Engineer: The target is a ChrR-like cupin domain-containing protein from Actinomycetota: MTTVTAPTDTLDTTQFDWIPLGNGVAFKPLAFGPGDVRQLLLRVEPGTVVSRHRHTGDVHAFNIDSWMAVGDEPCVIHIRVSGELQNLADDGTVVGSTDTASMHRRYLAWCESTGTSPHPLLKDHPQQR

The starting nanobody, numbered sequentially along its chain, is: QVQLQESGGGLVQPGGSLRLSCAASGSITSDSDMGWYRQAPGKQREQVATIYAGDFTDYADSVKGRFTISRDNAKNTVYLQMNSLKPEDTAVYYCNAEDSSGRYFGLYSWGQGTQVTVSS

Predicted complex (target, then binder):
Amino acid sequence: MTTVTAPTDTLDTTQFDWIPLGNGVAFKPLAFGPGDVRQLLLRVEPGTVVSRHRHTGDVHAFNIDSWMAVGDEPCVIHIRVSGELQNLADDGTVVGSTDTASMHRRYLAWCESTGTSPHPLLKDHPQQR
Amino acid sequence: QVQLQESGGGLVQPGGSLRLSCAASGSITSDSDMGWYRQAPGKQREQVATIYAGDFTDYADSVKGRFTISRDNAKNTVYLQMNSLKPEDTAVYYCNAEDSSGRYFGLYSWGQGTQVTVSS
Repeated sequence: MTTVTAPTDTLDTTQFDWIPLGNGVAFKPLAFGPGDVRQLLLRVEPGTVVSRHRHTGDVHAFNIDSWMAVGDEPCVIHIRVSGELQNLADDGTVVGSTDTASMHRRYLAWCESTGTSPHPLLKDHPQQR
Repeated sequence: QVQLQESGGGLVQPGGSLRLSCAASGSITSDSDMGWYRQAPGKQREQVATIYAGDFTDYADSVKGRFTISRDNAKNTVYLQMNSLKPEDTAVYYCNAEDSSGRYFGLYSWGQGTQVTVSS
């Protein structure tokens, strides 16, 4: 079969599953890059309380659909983030963290569990361990 | 807050099987990431298996195909089914709960562990 198709390096996120993060939050990956950088779509369900957290790197966020934690509609956010997201208890203690490698691992685990082949642009983490 | 208690360890011959259980003292929802970790003498604690919020799983390469993690939310219990055990699986096994979204205070907790020894 030798048909001309869209390049496999093109993301069509309308065909992706939303991958659970728990607590009313899910994501779709857009990129896993060097320097502990990732781009994601986040979906935040209505009524979700976003917990205290700290970013160790840069954050660039852009609302695409609705406003986070305000209405009765899910909020969709495009985020480009570097470094760790550190979840904090009320006393400031770090109780969990997420980085690009851990999000990439979560994506690959989702693909394996659902029988989905990882997208070629998302299959590898360029700054691999 | 949430306390975790591991059980099901013991002495088993190579090729044998064990099933570990991790009972939680409080309600743990499918919104938590739960995992099994192990620590052999003189080594750092290493990840064995994780069951993510949404009930999909991840395994260390050394245990893929031999170990299966599962969760019963009605019983507040996470299991690790260990088959085809090898001497290098000998370790203290710990259950851990972590919330990637940061919502559940005190969920980042470890039990005392359960010893698994694989020896002829």

Analyst: Every structure and outcome here is a computational prediction, and none comes from an assay.

Engineer: What does Phe56Ile do in the binder's CDR2?

Analyst: It is predicted to bind far worse. Phe56 lies against the target's Ile19, Pro20, Arg106, Ala109 and Trp110, whereas the isoleucine variant cannot be placed reliably. A smaller, branched side chain probably cannot fill the space between strand and helix as the ring does.

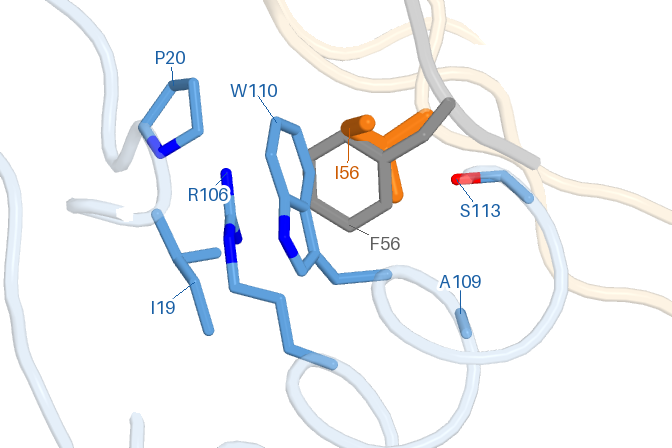
Phe56Ile overlaid on the earlier pose near target Pro20, Arg106 and Trp110, with the old side chain gray, the new one orange and the target blue. Only one of the repeated predictions is pictured each time, with dashes for its possible hydrogen bonds; the text goes by what most predictions agree on, which may be fewer bonds.

Engineer: And Leu107Glu, in CDR3?

Analyst: Predicted affinity is higher, making this the best design so far. Leu107 has no stable contact, while the glutamate rests against target Val95. The binder shifts, bringing its Arg103 to target Asn23 and Val49 and its Tyr104 to Leu21, though contacts with target Ala89 and Gly96 go. The gain may owe more to that repositioning than to the charge.

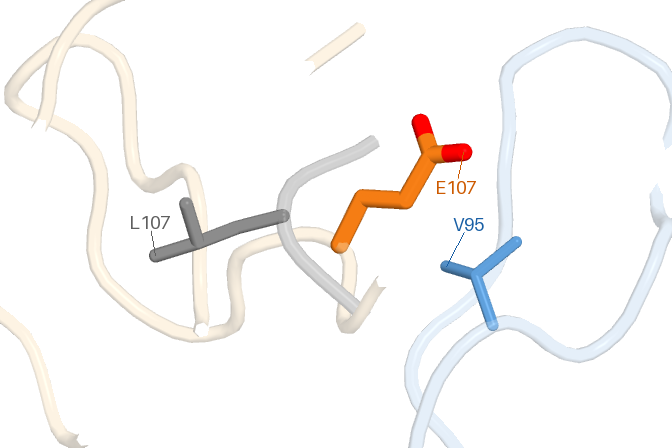
Leu107Glu beside target Val95, with the old binder overlaid on the new pose.

Engineer: What if we add Tyr104Arg in the same loop?

Analyst: Computed binding goes up, so it is carried forward. The tyrosine touches target Leu21 and Val25 and makes backbone hydrogen bonds with Val49 and Ser51. The arginine lies against Val49 and bonds to Asn23 through its backbone. Binder Asp31, Glu98 and Asp99 also gain hydrogen bonds to Asn23. That network plausibly outweighs the losses, which include a salt bridge from binder Lys64 to target Glu112.

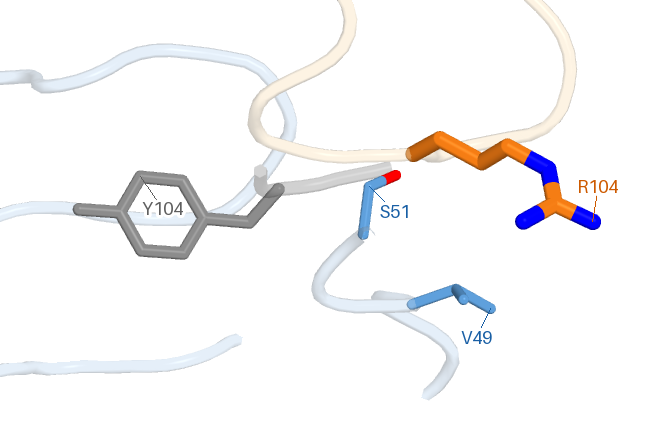
Tyr104Arg near target Val49 and Ser51, with the old binder overlaid on the new pose.

Engineer: How does Arg103Lys compare, next door?

Analyst: It scores about level with the best design so far and is not kept. Both residues hydrogen-bond to the backbone of target Pro46 and pair backbone to backbone with Val49, so either positive side chain seems to serve.

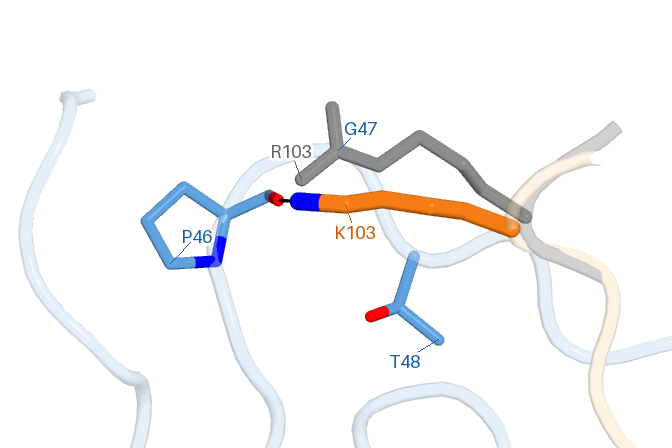
Arg103Lys beside target Pro46, Gly47 and Thr48.

Engineer: What about Met34Ala/Gly102Thr/Arg103Lys, spanning CDR1 and CDR3?

Analyst: The combination is predicted to improve binding and becomes the best design so far. Position 34 has no lasting target contact either way, and Thr102 only grazes target Asn23, where glycine had no steady contact. Lys103 keeps the Val49 pairing but loses Pro46. Binder Asn96 gains a hydrogen bond to the backbone of target Val95, while Asp31 loses some contact around Gly22 and Asn23. Arg103Lys alone makes little difference, but neither other mutation is isolated, and the contacts do not clearly explain the gain.

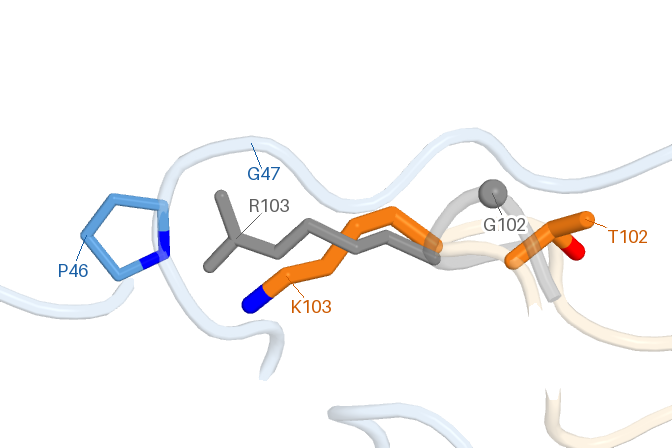
Arg103Lys and Gly102Thr near target Pro46 and Gly47.

Engineer: How does Tyr108Leu fare, further along CDR3?

Analyst: Predicted affinity is essentially unchanged, so tyrosine stays. Its ring touches target Asn87 and Val95, while leucine keeps only Val95. The hydrogen bond from binder Asn96 also goes, at no evident cost.

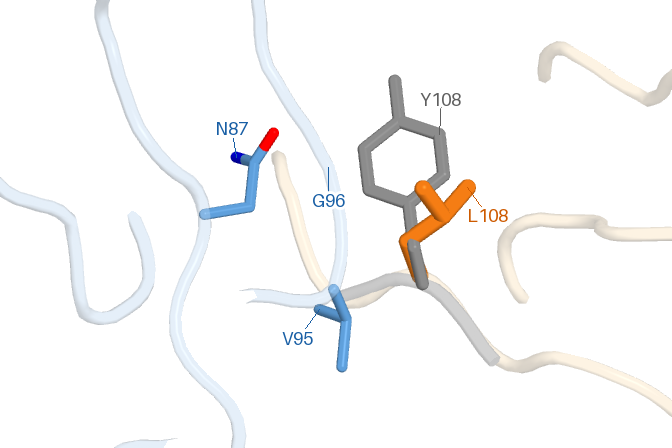
Tyr108Leu near target Asn87, Val95 and Gly96.

Engineer: And Tyr108Met?

Analyst: It scores about the same as the best design so far and is set aside. Methionine, like leucine, holds on to target Val95 while the Asn87 contact and binder Asn96's bond disappear. A nonpolar side chain that reaches Val95 appears sufficient.

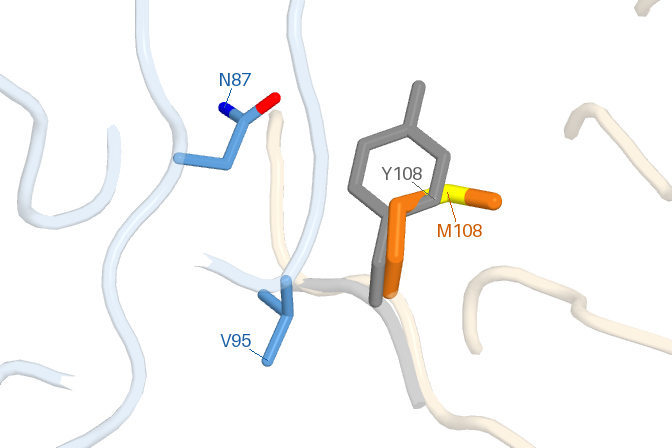
Tyr108Met near target Asn87 and Val95.

Engineer: What happens with Lys103Tyr?

Analyst: Computed binding holds steady, and lysine remains. Tyrosine makes the same backbone pairing with target Val49. Since arginine, lysine and tyrosine are all tolerated, the main chain probably matters more here than the charge.

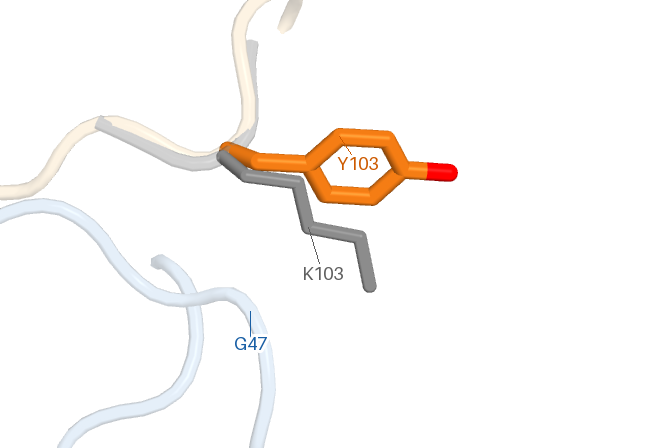
Lys103Tyr beside target Gly47.

Engineer: Take Asp31Ser/Tyr52Asp/Tyr108Ile, with a mutation in each CDR.

Analyst: This scores far below the best design so far. Position 31 loses its backbone bond with target Asn23 and just brushes Arg106. Position 52 trades a ring against target Arg106 for a salt bridge with Arg105, and Ile108 hardly reaches Val95. The binder shifts, pulling its Phe56 off target Pro20, Arg106 and Ala109. No single mutation can be blamed, but the new salt bridge does not seem to repay that lost packing.

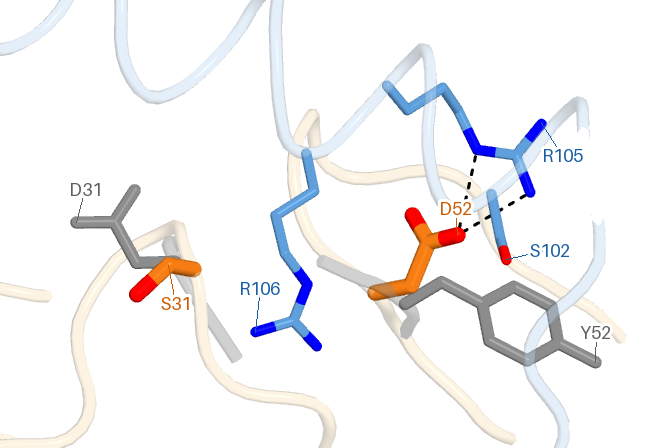
Tyr52Asp and Asp31Ser near target Ser102, Arg105 and Arg106, with the old binder overlaid on the new pose.

Engineer: What about Asp33Val/Thr57Gly/Tyr59Asp, in CDR1 and CDR2?

Analyst: It is predicted to impair binding severely. Asp33 forms a salt bridge with target Arg106, whereas valine only skims that residue and Leu21. Position 57 still grazes target Ala109, and 59 still has no firm contact. Hydrogen bonds from binder Asn96, Glu98 and Glu107 vanish too. Leaving Arg106 without its acidic partner is a plausible cause, though this step cannot isolate it.

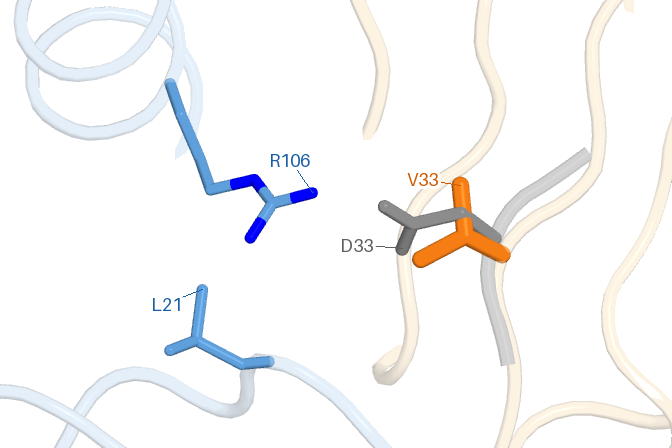
Asp33Val beside target Leu21 and Arg106.

Engineer: And Gly106Ser, in the binder's CDR3?

Analyst: Predicted affinity is lower. Glycine bonds to target Asn87 through its backbone. Serine also bonds to Asn87, but binder Glu107 loses its hydrogen bond to target Ser51, and binder Asn96 and Tyr108 let go of Val95. The loop may need glycine's small size or flexibility to seat its neighbours.

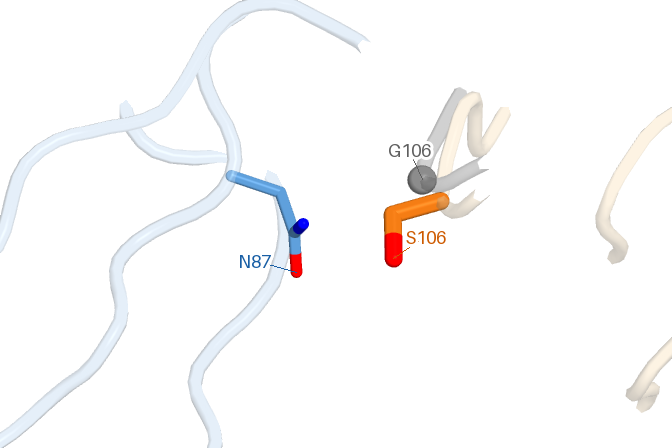
Gly106Ser beside target Asn87.

Engineer: What does Asp31Ile do in CDR1?

Analyst: It is predicted to bind worse. Asp31 pairs backbone to backbone with target Asn23, while isoleucine has no consistent contact. A branched, nonpolar side chain may disfavor the loop shape that this bond requires.

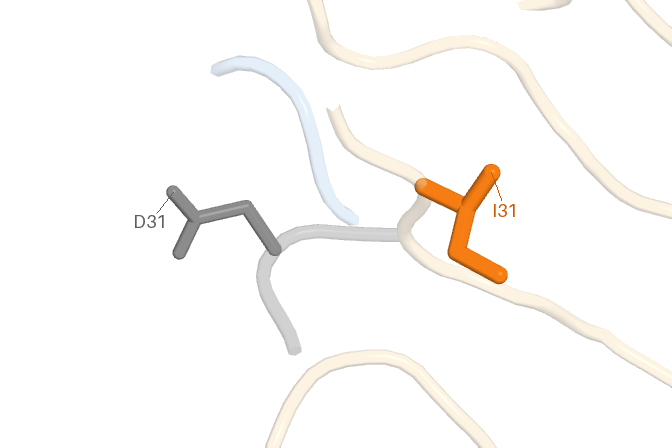
Asp31Ile, with the old binder overlaid on the new pose and no target residue near enough to draw.

Engineer: How about Tyr59Phe in CDR2?

Analyst: Computed binding barely moves, so it is not adopted. Neither ring steadily touches the target, which fits the hydroxyl being dispensable.

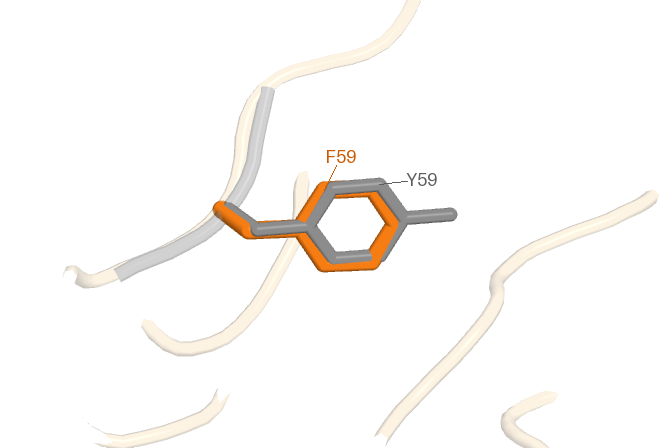
Tyr59Phe, with no target residue near enough to draw.

Engineer: And Thr57Asp, in the same loop?

Analyst: It scores on a par with the best design so far, which stays in place. Both residues only brush target Ala109, so this peripheral position seems to accept a negative charge without using it.

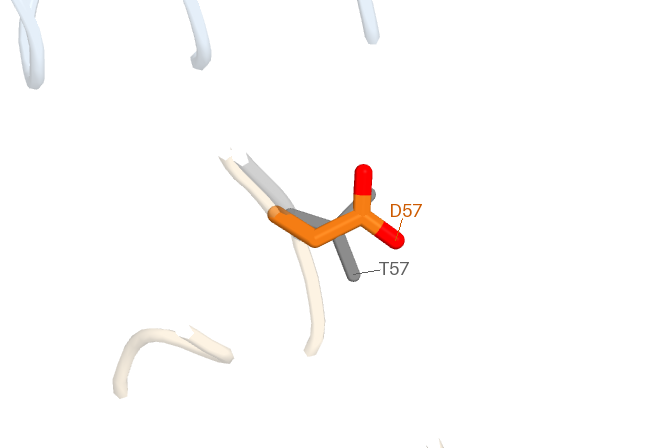
Thr57Asp, with no target residue close enough to show.

Engineer: What comes of Ala53Asp/Glu98Phe/Tyr108Leu, across CDR2 and CDR3?

Analyst: Computed binding goes down sharply. Where alanine makes only light contact, Asp53 presses on target Pro20 and Gly22 and bonds to the Gly22 backbone. Phe98 loses the glutamate's hydrogen bond to target Asn23, Leu108 keeps Val95, and binder Asn96 and Glu107 lose their hydrogen bonds. Tyr108Leu alone is neutral, so suspicion falls on a crowded charge at 53, the missing polar group at 98, or both.

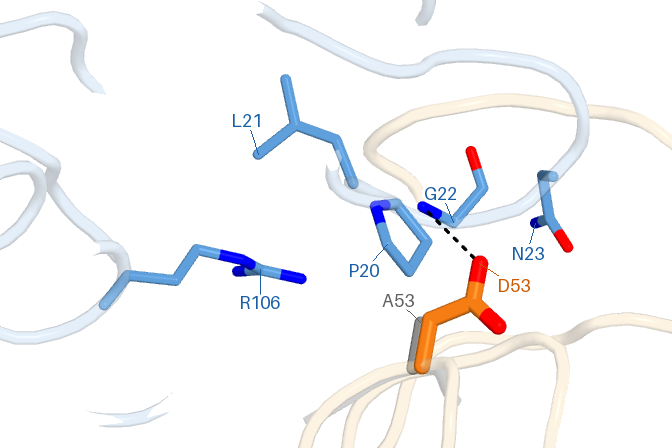
Ala53Asp among target Pro20, Leu21, Gly22, Asn23 and Arg106.

Engineer: And Asp33Glu/Ser100Thr/Thr102Pro, in CDR1 and CDR3?

Analyst: It scores below the best design so far. Glu33 preserves the salt bridge with target Arg106. Positions 100 and 102 give up their light touch on target Asn23, and the proline settles against Val49. The pose moves, and binder Asp58 loses its salt bridge with target Arg105. The longer acid or the rigid proline could drive that movement, but their effects cannot be separated.

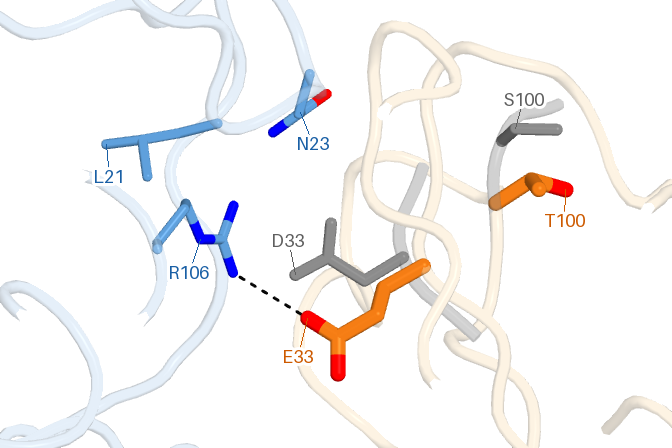
Asp33Glu and Ser100Thr near target Leu21, Asn23 and Arg106.

Engineer: Which design comes out best overall?

Analyst: The one carrying Met34Ala/Gly102Thr/Arg103Lys/Tyr104Arg/Leu107Glu. It is predicted to bind far better than the start, with a confidently modelled interface.

Its sequence is: QVQLQESGGGLVQPGGSLRLSCAASGSITSDSDAGWYRQAPGKQREQVATIYAGDFTDYADSVKGRFTISRDNAKNTVYLQMNSLKPEDTAVYYCNAEDSSTKRFGEYSWGQGTQVTVSS

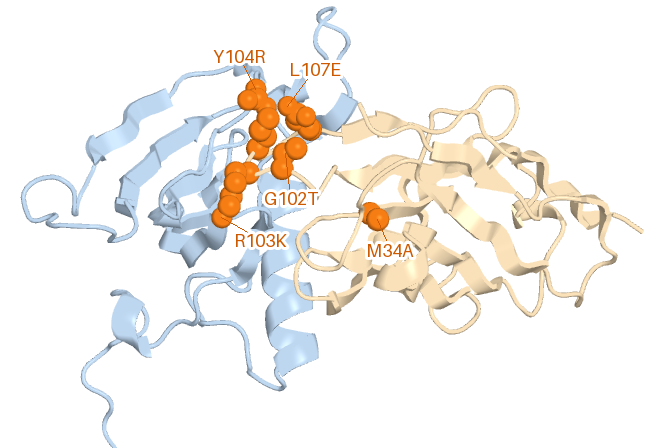
The whole final complex, with the target pale blue, the binder pale orange and the side chains that differ from the start as orange spheres.

Engineer: So what does this target want from a binder?

Analyst: At the target's helix, the predictions favor aromatic rings flanked by acids. Binder Phe56 fits against target Pro20, Arg106, Ala109 and Trp110, and Tyr52 also rests on Arg106. Binder Asp33 and Asp58 pair with target Arg106 and Arg105, respectively.

Around target Asn23, they favor hydrogen bonds, from binder Glu98 and the backbones of Asp31, Asp99 and Arg104. Binder Phe105, never mutated here, takes the place Tyr104 once held, covering target Leu21 and Val25 and bonding through its backbone to Val49 and Ser51. Further along the binder, the preference is for glycine at 106, glutamate at 107 to reach target Ser51, and tyrosine, leucine or methionine at 108 against Val95. Binder positions 57, 59 and 103 tolerate the single changes tried.

The predictions argue against isoleucine at binder position 56 or 31 and serine at 106. Less certainly, because those mutations come in groups, they discourage removing the ring at 52 or the acids at 33 and 98, or placing an acid at 53. Throughout, they favor a new contact only when the surrounding packing and hydrogen bonds largely survive it or are replaced.